Nanobody substitutions against tubulin polymerization-promoting protein family member 3

The target is tubulin polymerization-promoting protein family member 3: MAENADMEQLLTAFRKFAVHGDTKATGKDLTGKNWAKLCKDCKIIDGKNITGTDVDIVFSKVKQKTSRVINYEEFQKALEELAPKRFKGQSKEESRYSQH

The starting nanobody, numbered sequentially rather than by an antibody scheme, is: DVQLVESGGGLVQAGGSLRLSCAASGFTFENAIAYWGRQAPGKGREWVSGIIRIIGFLAYAKSVKGRFTISRDNAKNTLYLQMNNLKPEDTALYYCARDDDDDGSEFYWGQGTQVTVSS

Folding the sequences together gives this model.
Amino acid sequence: MAENADMEQLLTAFRKFAVHGDTKATGKDLTGKNWAKLCKDCKIIDGKNITGTDVDIVFSKVKQKTSRVINYEEFQKALEELAPKRFKGQSKEESRYSQH
Amino acid sequence: DVQLVESGGGLVQAGGSLRLSCAASGFTFENAIAYWGRQAPGKGREWVSGIIRIIGFLAYAKSVKGRFTISRDNAKNTLYLQMNNLKPEDTALYYCARDDDDDGSEFYWGQGTQVTVSS
């Protein structure tokens, strides 16, 4: 089974955001600020199902107790936590149409 | 015109496999958040598997994880759902859907393809 077939792409995205705005960053840790930016840029935060507060809460949930950053494994967990909310909300009865 | 057309459904015995396809026109899956959902008779819609293409994230509902695999073929602009070890509770109308972009307001889905799993 090809679980995480795009694992290399996801790790690349993690590293990109881990170093954003920080010339001393190593790409191994993701701050809460850059986690939120990732969620905004990739449309996880959509203003309906997932808010900035939702992603902040998940960040706090998956990080180590005394840490201010998350590693790649914790990043994956955070995405898994958000997925049901992001996708379930979209199955509601919103306006949709098939174009023929 | 945005259009999504599902195919590959059918009748299969429990333990069997099917591969669903979702062909898209009017947009590309490469820049979309997309997913498979399903609706069993007399029940609400349930998400099954999703993809966030820009970061390569694949997600699965707990009830299908380990049995279903979402994938894509960019050249054909097609989303797939490989379904293995099918169970009677997987019986449903399966549809693909995509979230629209910057406005966050539009949500598109196809007509669906029926999957029926017999005991």
């Amino acid at each position: 089974m090809a679980e995480n077939a795009d694992m290399e792409q996801l790790l690349t995205a993690f590293r990109k955001f881990a170093v954003h705005g920080d010339t001393k960053a190593t790409g191994k840790d993701l701050t809460g600020k850059n986690w939120a930016k990732l969620c905004k840029d990739c449309k996880i935060i959509d203003g309906k199902n997932i808010t900035g507060t939702d992603v902040d809460i998940v960040f706090s949930k998956v990080k180590q107790k005394t840490s201010r950053v998350i590693n790649y494994e914790e990043f994956q967990k955070a995405l898994e936590e958000l997925a049901p909310k992001r996708f379930k909300g979209q199955s509601k009865e919103e306006s949709r149409y098939s174009q023929h | 015109d945005v259009q999504l057309v599902e195919s590959g459904g059918g009748l299969v015995q429990a333990g069997g496999s099917l591969r669903l396809s979702c062909a898209a026109s009017g947009f590309t899956f490469e820049n979309a958040i997309a997913y498979w959902g399903r609706q069993a008779p007399g029940k609400g819609r349930e998400w099954v598997s999703g993809i966030i293409r820009i970061i390569g994230f694949l997600a699965y509902a707990k009830s299908v994880k380990g049995r279903f695999t979402i994938s894509r073929d960019n050249a054909k602009n097609t989303l797939y759902l490989q379904m293995n070890n099918l169970k009677p509770e997987d019986t449903a109308l399966y549809y693909c859907a995509r979230d629209d972009d910057d406005d966050g307001s539009e949500f598109y889905w196809g007509q669906g393809t029926q999957v029926t799993v017999s005991s």

Every structure and outcome here is a computed prediction, with no lab measurement behind it.

Q: How would I to A at position 54 in CDR2, with G to P at position 104 in CDR3, change the interaction?

A: It is predicted to strengthen, making this design the baseline. A54 keeps a backbone hydrogen bond to target Q9 but stops touching C42. P104 trades a backbone bond to target K48 for one to Q90 and rests against K43 and D46. Proline may steady the loop, though neither substitution can claim sole credit.

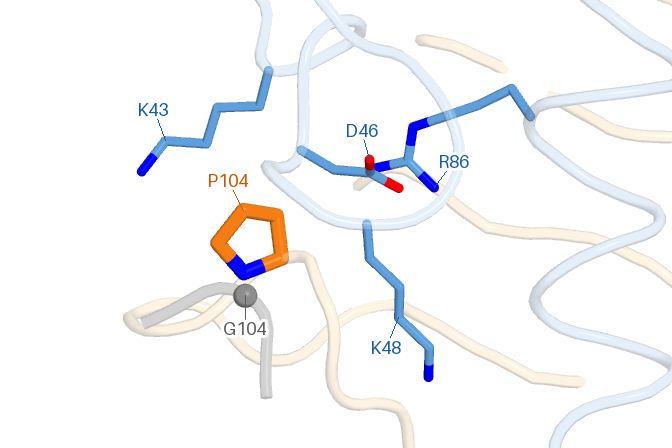
G to P at position 104, old residue gray and new orange, with target K43, D46, K48 and R86 in blue. Throughout, dashed lines are the polar contacts of just the one model drawn; the description keeps to bonds found in a majority of the models.

Q: Tighter or looser binding after I to R at position 55 in CDR2 and F to H at position 107 in CDR3?

A: Far looser, by prediction, so the baseline stays. I55 nestles among target L10, A13, C42 and L79, while F107 meets target Q90, E93 and S95. The new design cannot be placed reliably, but a charge in that first, hydrophobic patch is a plausible cause.

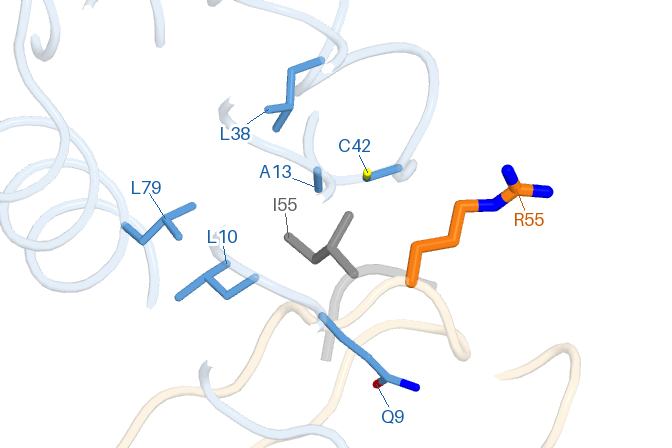
I to R at position 55, with target L10, A13, C42 and L79.

Q: In what direction, if any, would F to W at position 107 move binding?

A: Upward in the model, and W107 joins the baseline. The ring leaves target Q90, E93 and S95 and only grazes R86, F87 and G89. The binder shifts, bringing its I33 and P104 to target R86 and its A59 to target F87, so the benefit may be indirect.

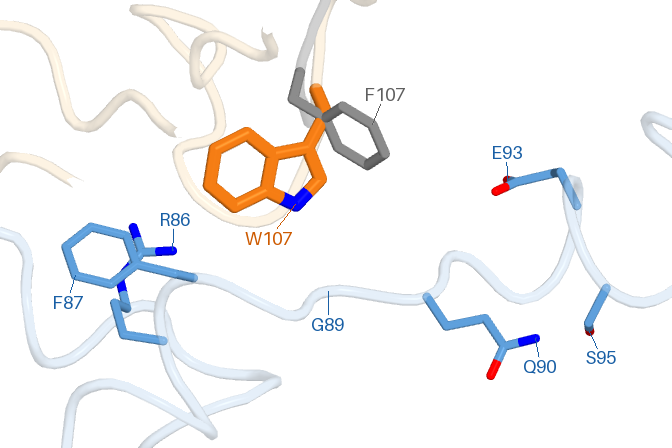
F to W at position 107, with target R86, F87, G89, Q90, E93 and S95.

Q: Will the target be bound less tightly after I to F at position 33 in CDR1?

A: Yes, the prediction is weaker, and I33 stays. Phenylalanine keeps target K43, R86 and F87 and adds C42 and I44, but binder S105 loses target D46. The ring may be too bulky here.

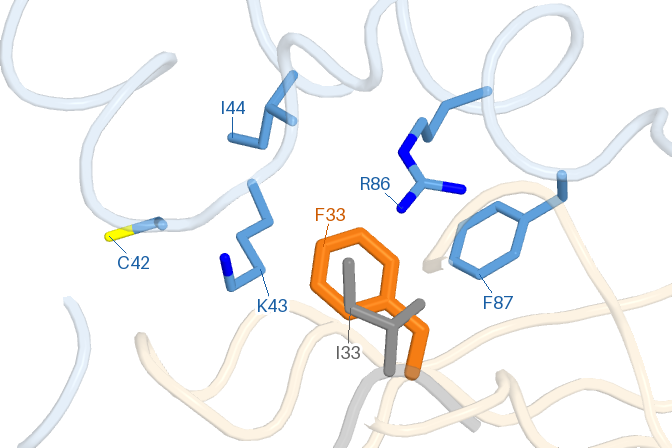
I to F at position 33, with target C42, K43, I44, R86 and F87.

Q: Does S to D at position 105 in CDR3 make the binder stick better?

A: No, predicted binding worsens, and S105 stays. Serine lies against target D46 and K48, whereas aspartate keeps only K48. Repulsion from the acidic D46 is a likely reason.

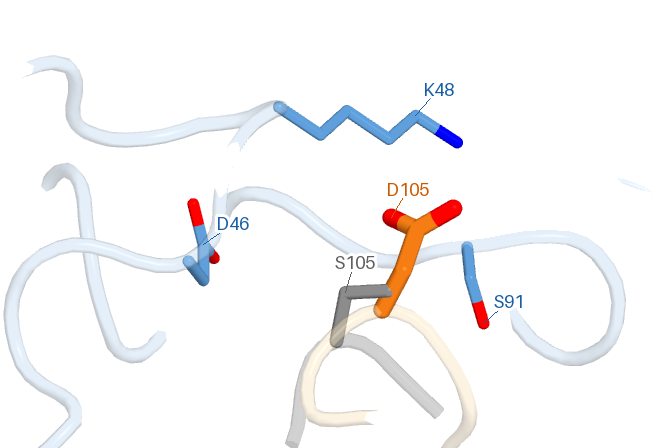
S to D at position 105, with target D46, K48 and S91.

Q: How would I to V at position 51 in CDR2, with P to Y at position 104, change the interaction?

A: It is expected to weaken, so neither is kept. Position 51 only brushes target F87 either way. Y104 retains target D46 but loses proline's contact with K43 and backbone bond to R86, making it the likelier cause.

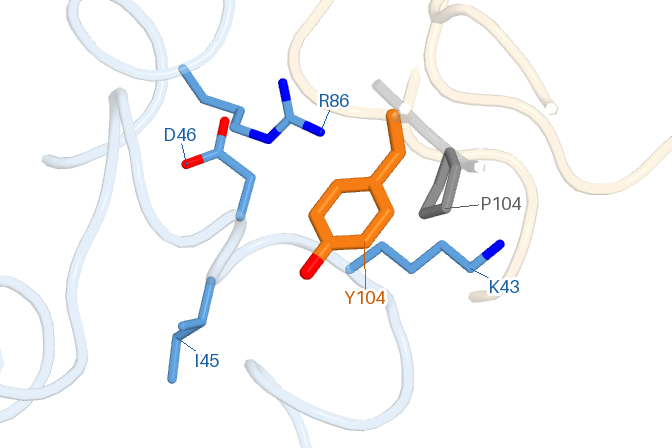
P to Y at position 104, with target K43, D46 and R86.

Q: Tighter or looser after G to R at position 56 in CDR2?

A: Looser in the model, so the baseline holds. Glycine sits just within reach of target D6, Q9 and L10. Arginine leans on Q9, while binder R53 and I55 lose their backbone bonds to target Q9 and L10. A long side chain may crowd this spot.

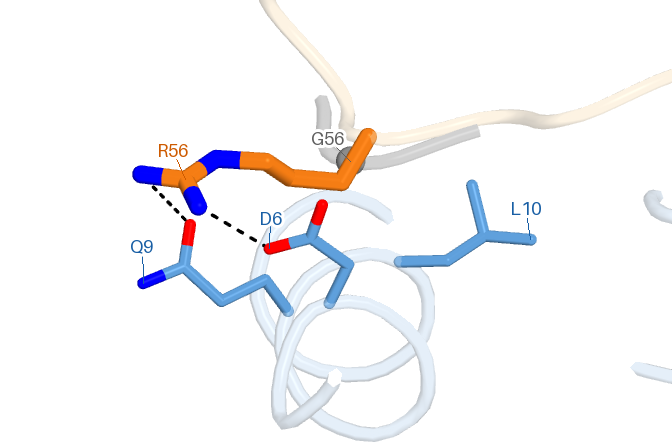
G to R at position 56, with target D6, Q9 and L10.

Q: Which way, if any, would I to T at position 52 in CDR2 and D to T at position 99 in CDR3 move binding?

A: Sharply downward, by prediction, and both are dropped. In the baseline, I52 presses against target I44 and F87, and D99 skims target K43 and R86. No dependable arrangement emerges for the new design. Losing hydrophobic surface, or a negative charge near basic residues, could be responsible.

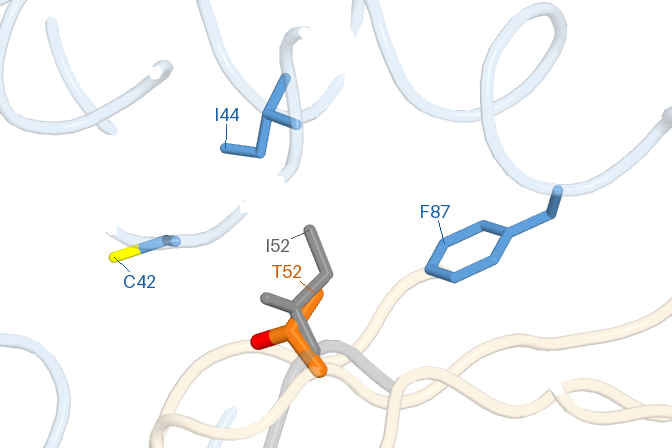
I to T at position 52, overlaid on the baseline pose, with target C42, I44 and F87.

Q: Will the target be held less tightly after E to G at position 106 in CDR3?

A: No, about equally tightly in the model, and the baseline keeps E106. Neither residue makes lasting contact with the target, which probably explains the tolerance.

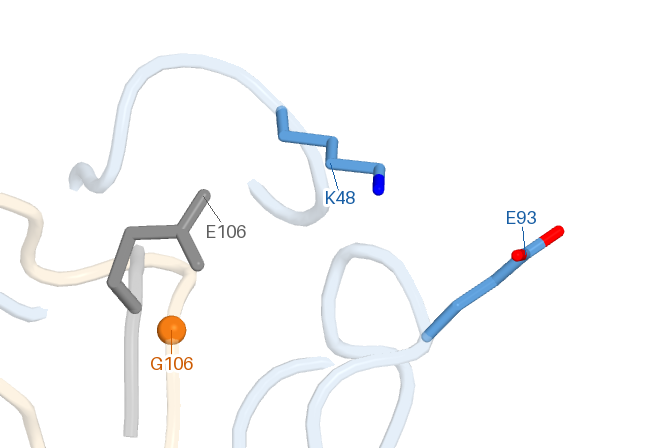
E to G at position 106, with target K48 and E93.

Q: Does A to I at position 54, with W to F at position 107, make the binder stick better?

A: No, computed binding is worse, so A54 and W107 remain. I54 touches target C42, as alanine does, and adds a backbone bond to Q9. F107 meets target Q90 and E94, while binder I33 and P104 lose target R86. This fits the earlier advantage of W107, leaving the role of position 54 unresolved.

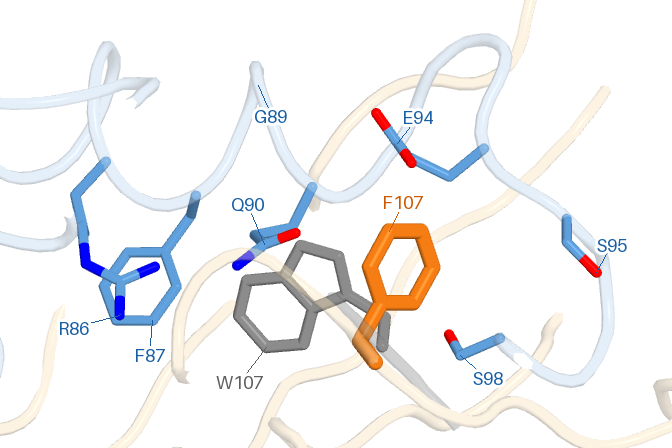
W to F at position 107, with target R86, F87, Q90 and E94.

Q: How would I to F at position 33, with S to R at position 105, change the interaction?

A: It is predicted to weaken greatly, and neither is kept. F33 adds target I44, R105 holds target K48 but not D46, and the binder shifts, parting its P104 from target K43 and R86. F33 alone costs less, so arginine probably adds harm, perhaps by placing a positive charge beside K48.

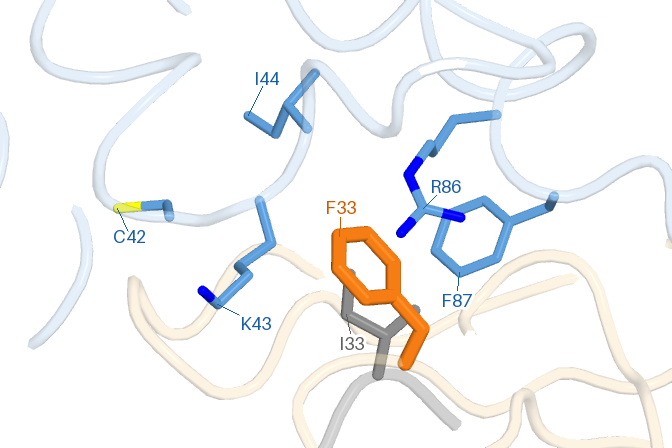
I to F at position 33, with target K43, I44, R86 and F87.

Q: Tighter or looser after I to L at position 52 and G to M at position 56?

A: Much looser, as modelled, so the baseline stands. L52 meets target I44 and F87 just as isoleucine does. M56 lies against target Q9, which loses its bond to binder R53. The resemblance to arginine at 56 suggests crowding, though leucine may contribute.

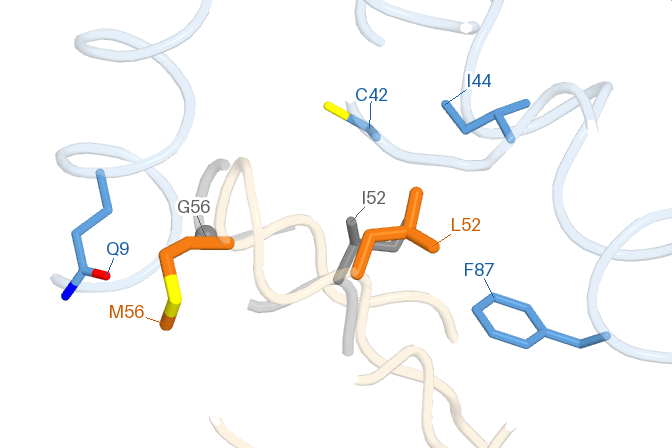
I to L at position 52 and G to M at position 56, with target Q9, C42, I44 and F87.

Q: In what direction, if any, would G to I at position 50 in CDR2 and G to Y at position 56 move binding?

A: Steeply downward in the prediction, and both are discarded. Position 50 swaps a faint contact with target F87 for one with A83, and Y56 rests on target Q9. The binder shifts, and its I33 loses target R86 and F87. Either glycine site may lack room for such bulk.

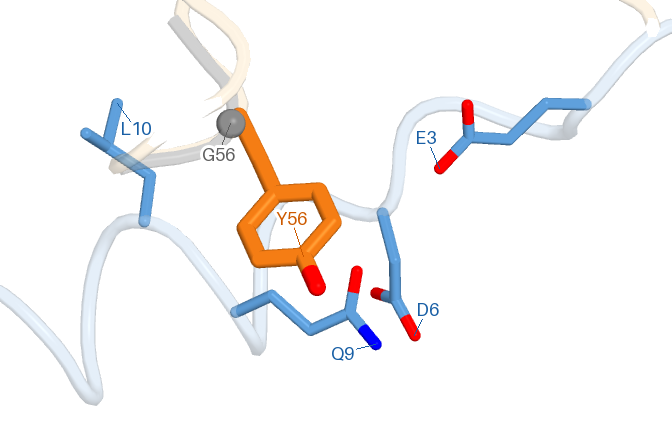
G to Y at position 56, with target E3, D6, Q9 and L10.

Q: Will the target be bound less tightly after A to F at position 59 in CDR2?

A: Yes, modelled binding falls, and A59 stays. The ring keeps target F87 and adds A83, but binder I33 loses target R86. These contacts do not clearly explain the decline.

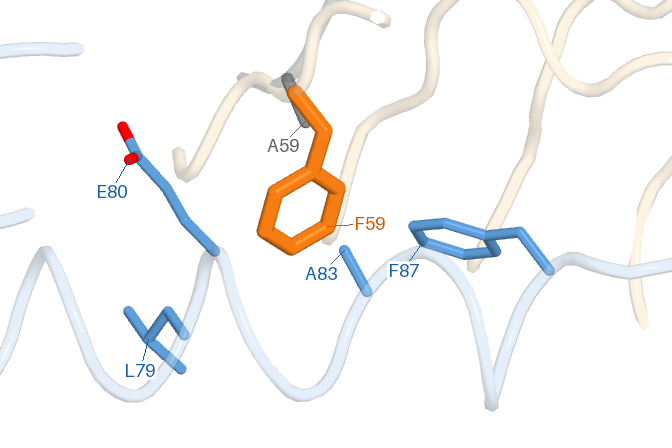
A to F at position 59, with target L79, E80, A83 and F87.

Q: Does Y to F at position 35 in CDR1 make the binder stick better?

A: No, predicted binding stays roughly level, and Y35 remains. Both rings sit against target F87, but only tyrosine hydrogen bonds to its backbone. That hydroxyl appears dispensable.

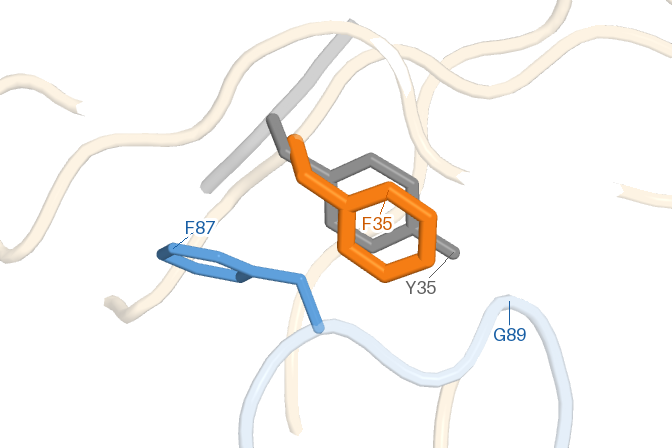
Y to F at position 35, with target F87 and G89.

Q: How would R to D at position 53 and G to S at position 56, both in CDR2, change the interaction?

A: It is predicted to strengthen, and both are carried forward. D53 has no lasting target contact, giving up arginine's backbone bond to Q9, and binder I55 loses its bond to target L10. S56, however, fits against target D6 and Q9 and hydrogen bonds to Q9. A small polar side chain may suit this spot where bulky ones do not, but neither substitution is tested alone.

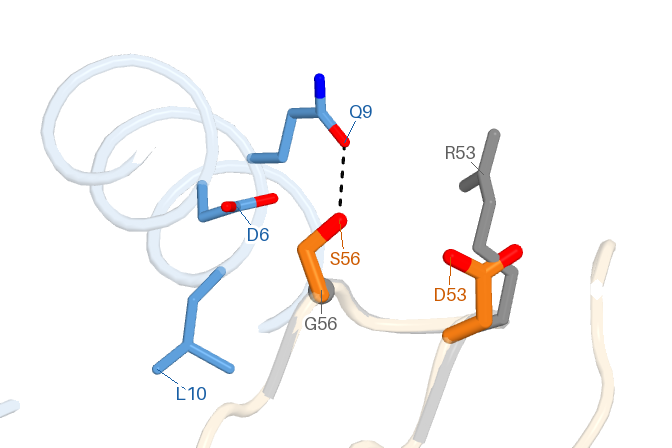
R to D at position 53 and G to S at position 56, with target D6, Q9 and L10.

The best design overall carries D53, A54, S56, P104 and W107, has a confidently modelled interface, and is predicted to bind far better than the start: DVQLVESGGGLVQAGGSLRLSCAASGFTFENAIAYWGRQAPGKGREWVSGIIDAISFLAYAKSVKGRFTISRDNAKNTLYLQMNNLKPEDTALYYCARDDDDDPSEWYWGQGTQVTVSS

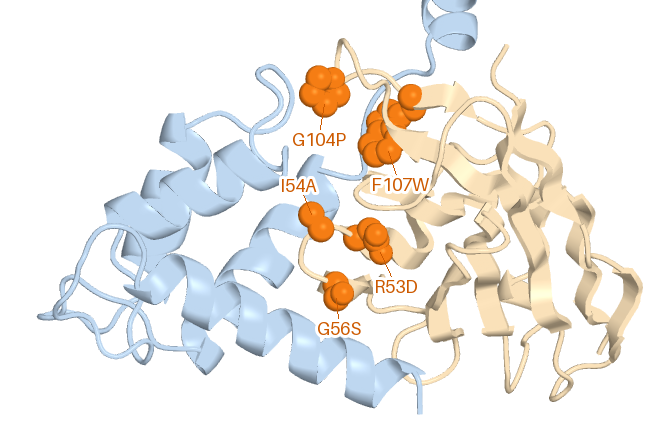
The whole final complex, target pale blue and binder pale orange, with side chains that differ from the start as orange spheres.

The predictions favor a binder that covers two hydrophobic areas. Binder I55 and F57 cover the helical surface around target L10 and L79, while binder I33, Y35, W47, I52 and A59 gather around target I44 and F87. Isoleucine is the best-supported choice at 33, 52 and 55, alanine suits 59, and either Y or F serves at 35. Salt bridges flank these areas, joining binder R72 to target D6, binder R45 to target E94, and binder D99 to target K43 and R86.

In CDR3, the predictions favor proline at 104, a small neutral serine at 105 and tryptophan at 107, while 106 can lose its side chain. In CDR2, they favor a small residue at 56, particularly serine paired with aspartate at 53. They disfavor phenylalanine at 33 or 59, bulk at 56 and charge at 105. Paired substitutions also caution, less certainly, against bulk at 50, polar residues at 52 or 55, and removing the acid at 99.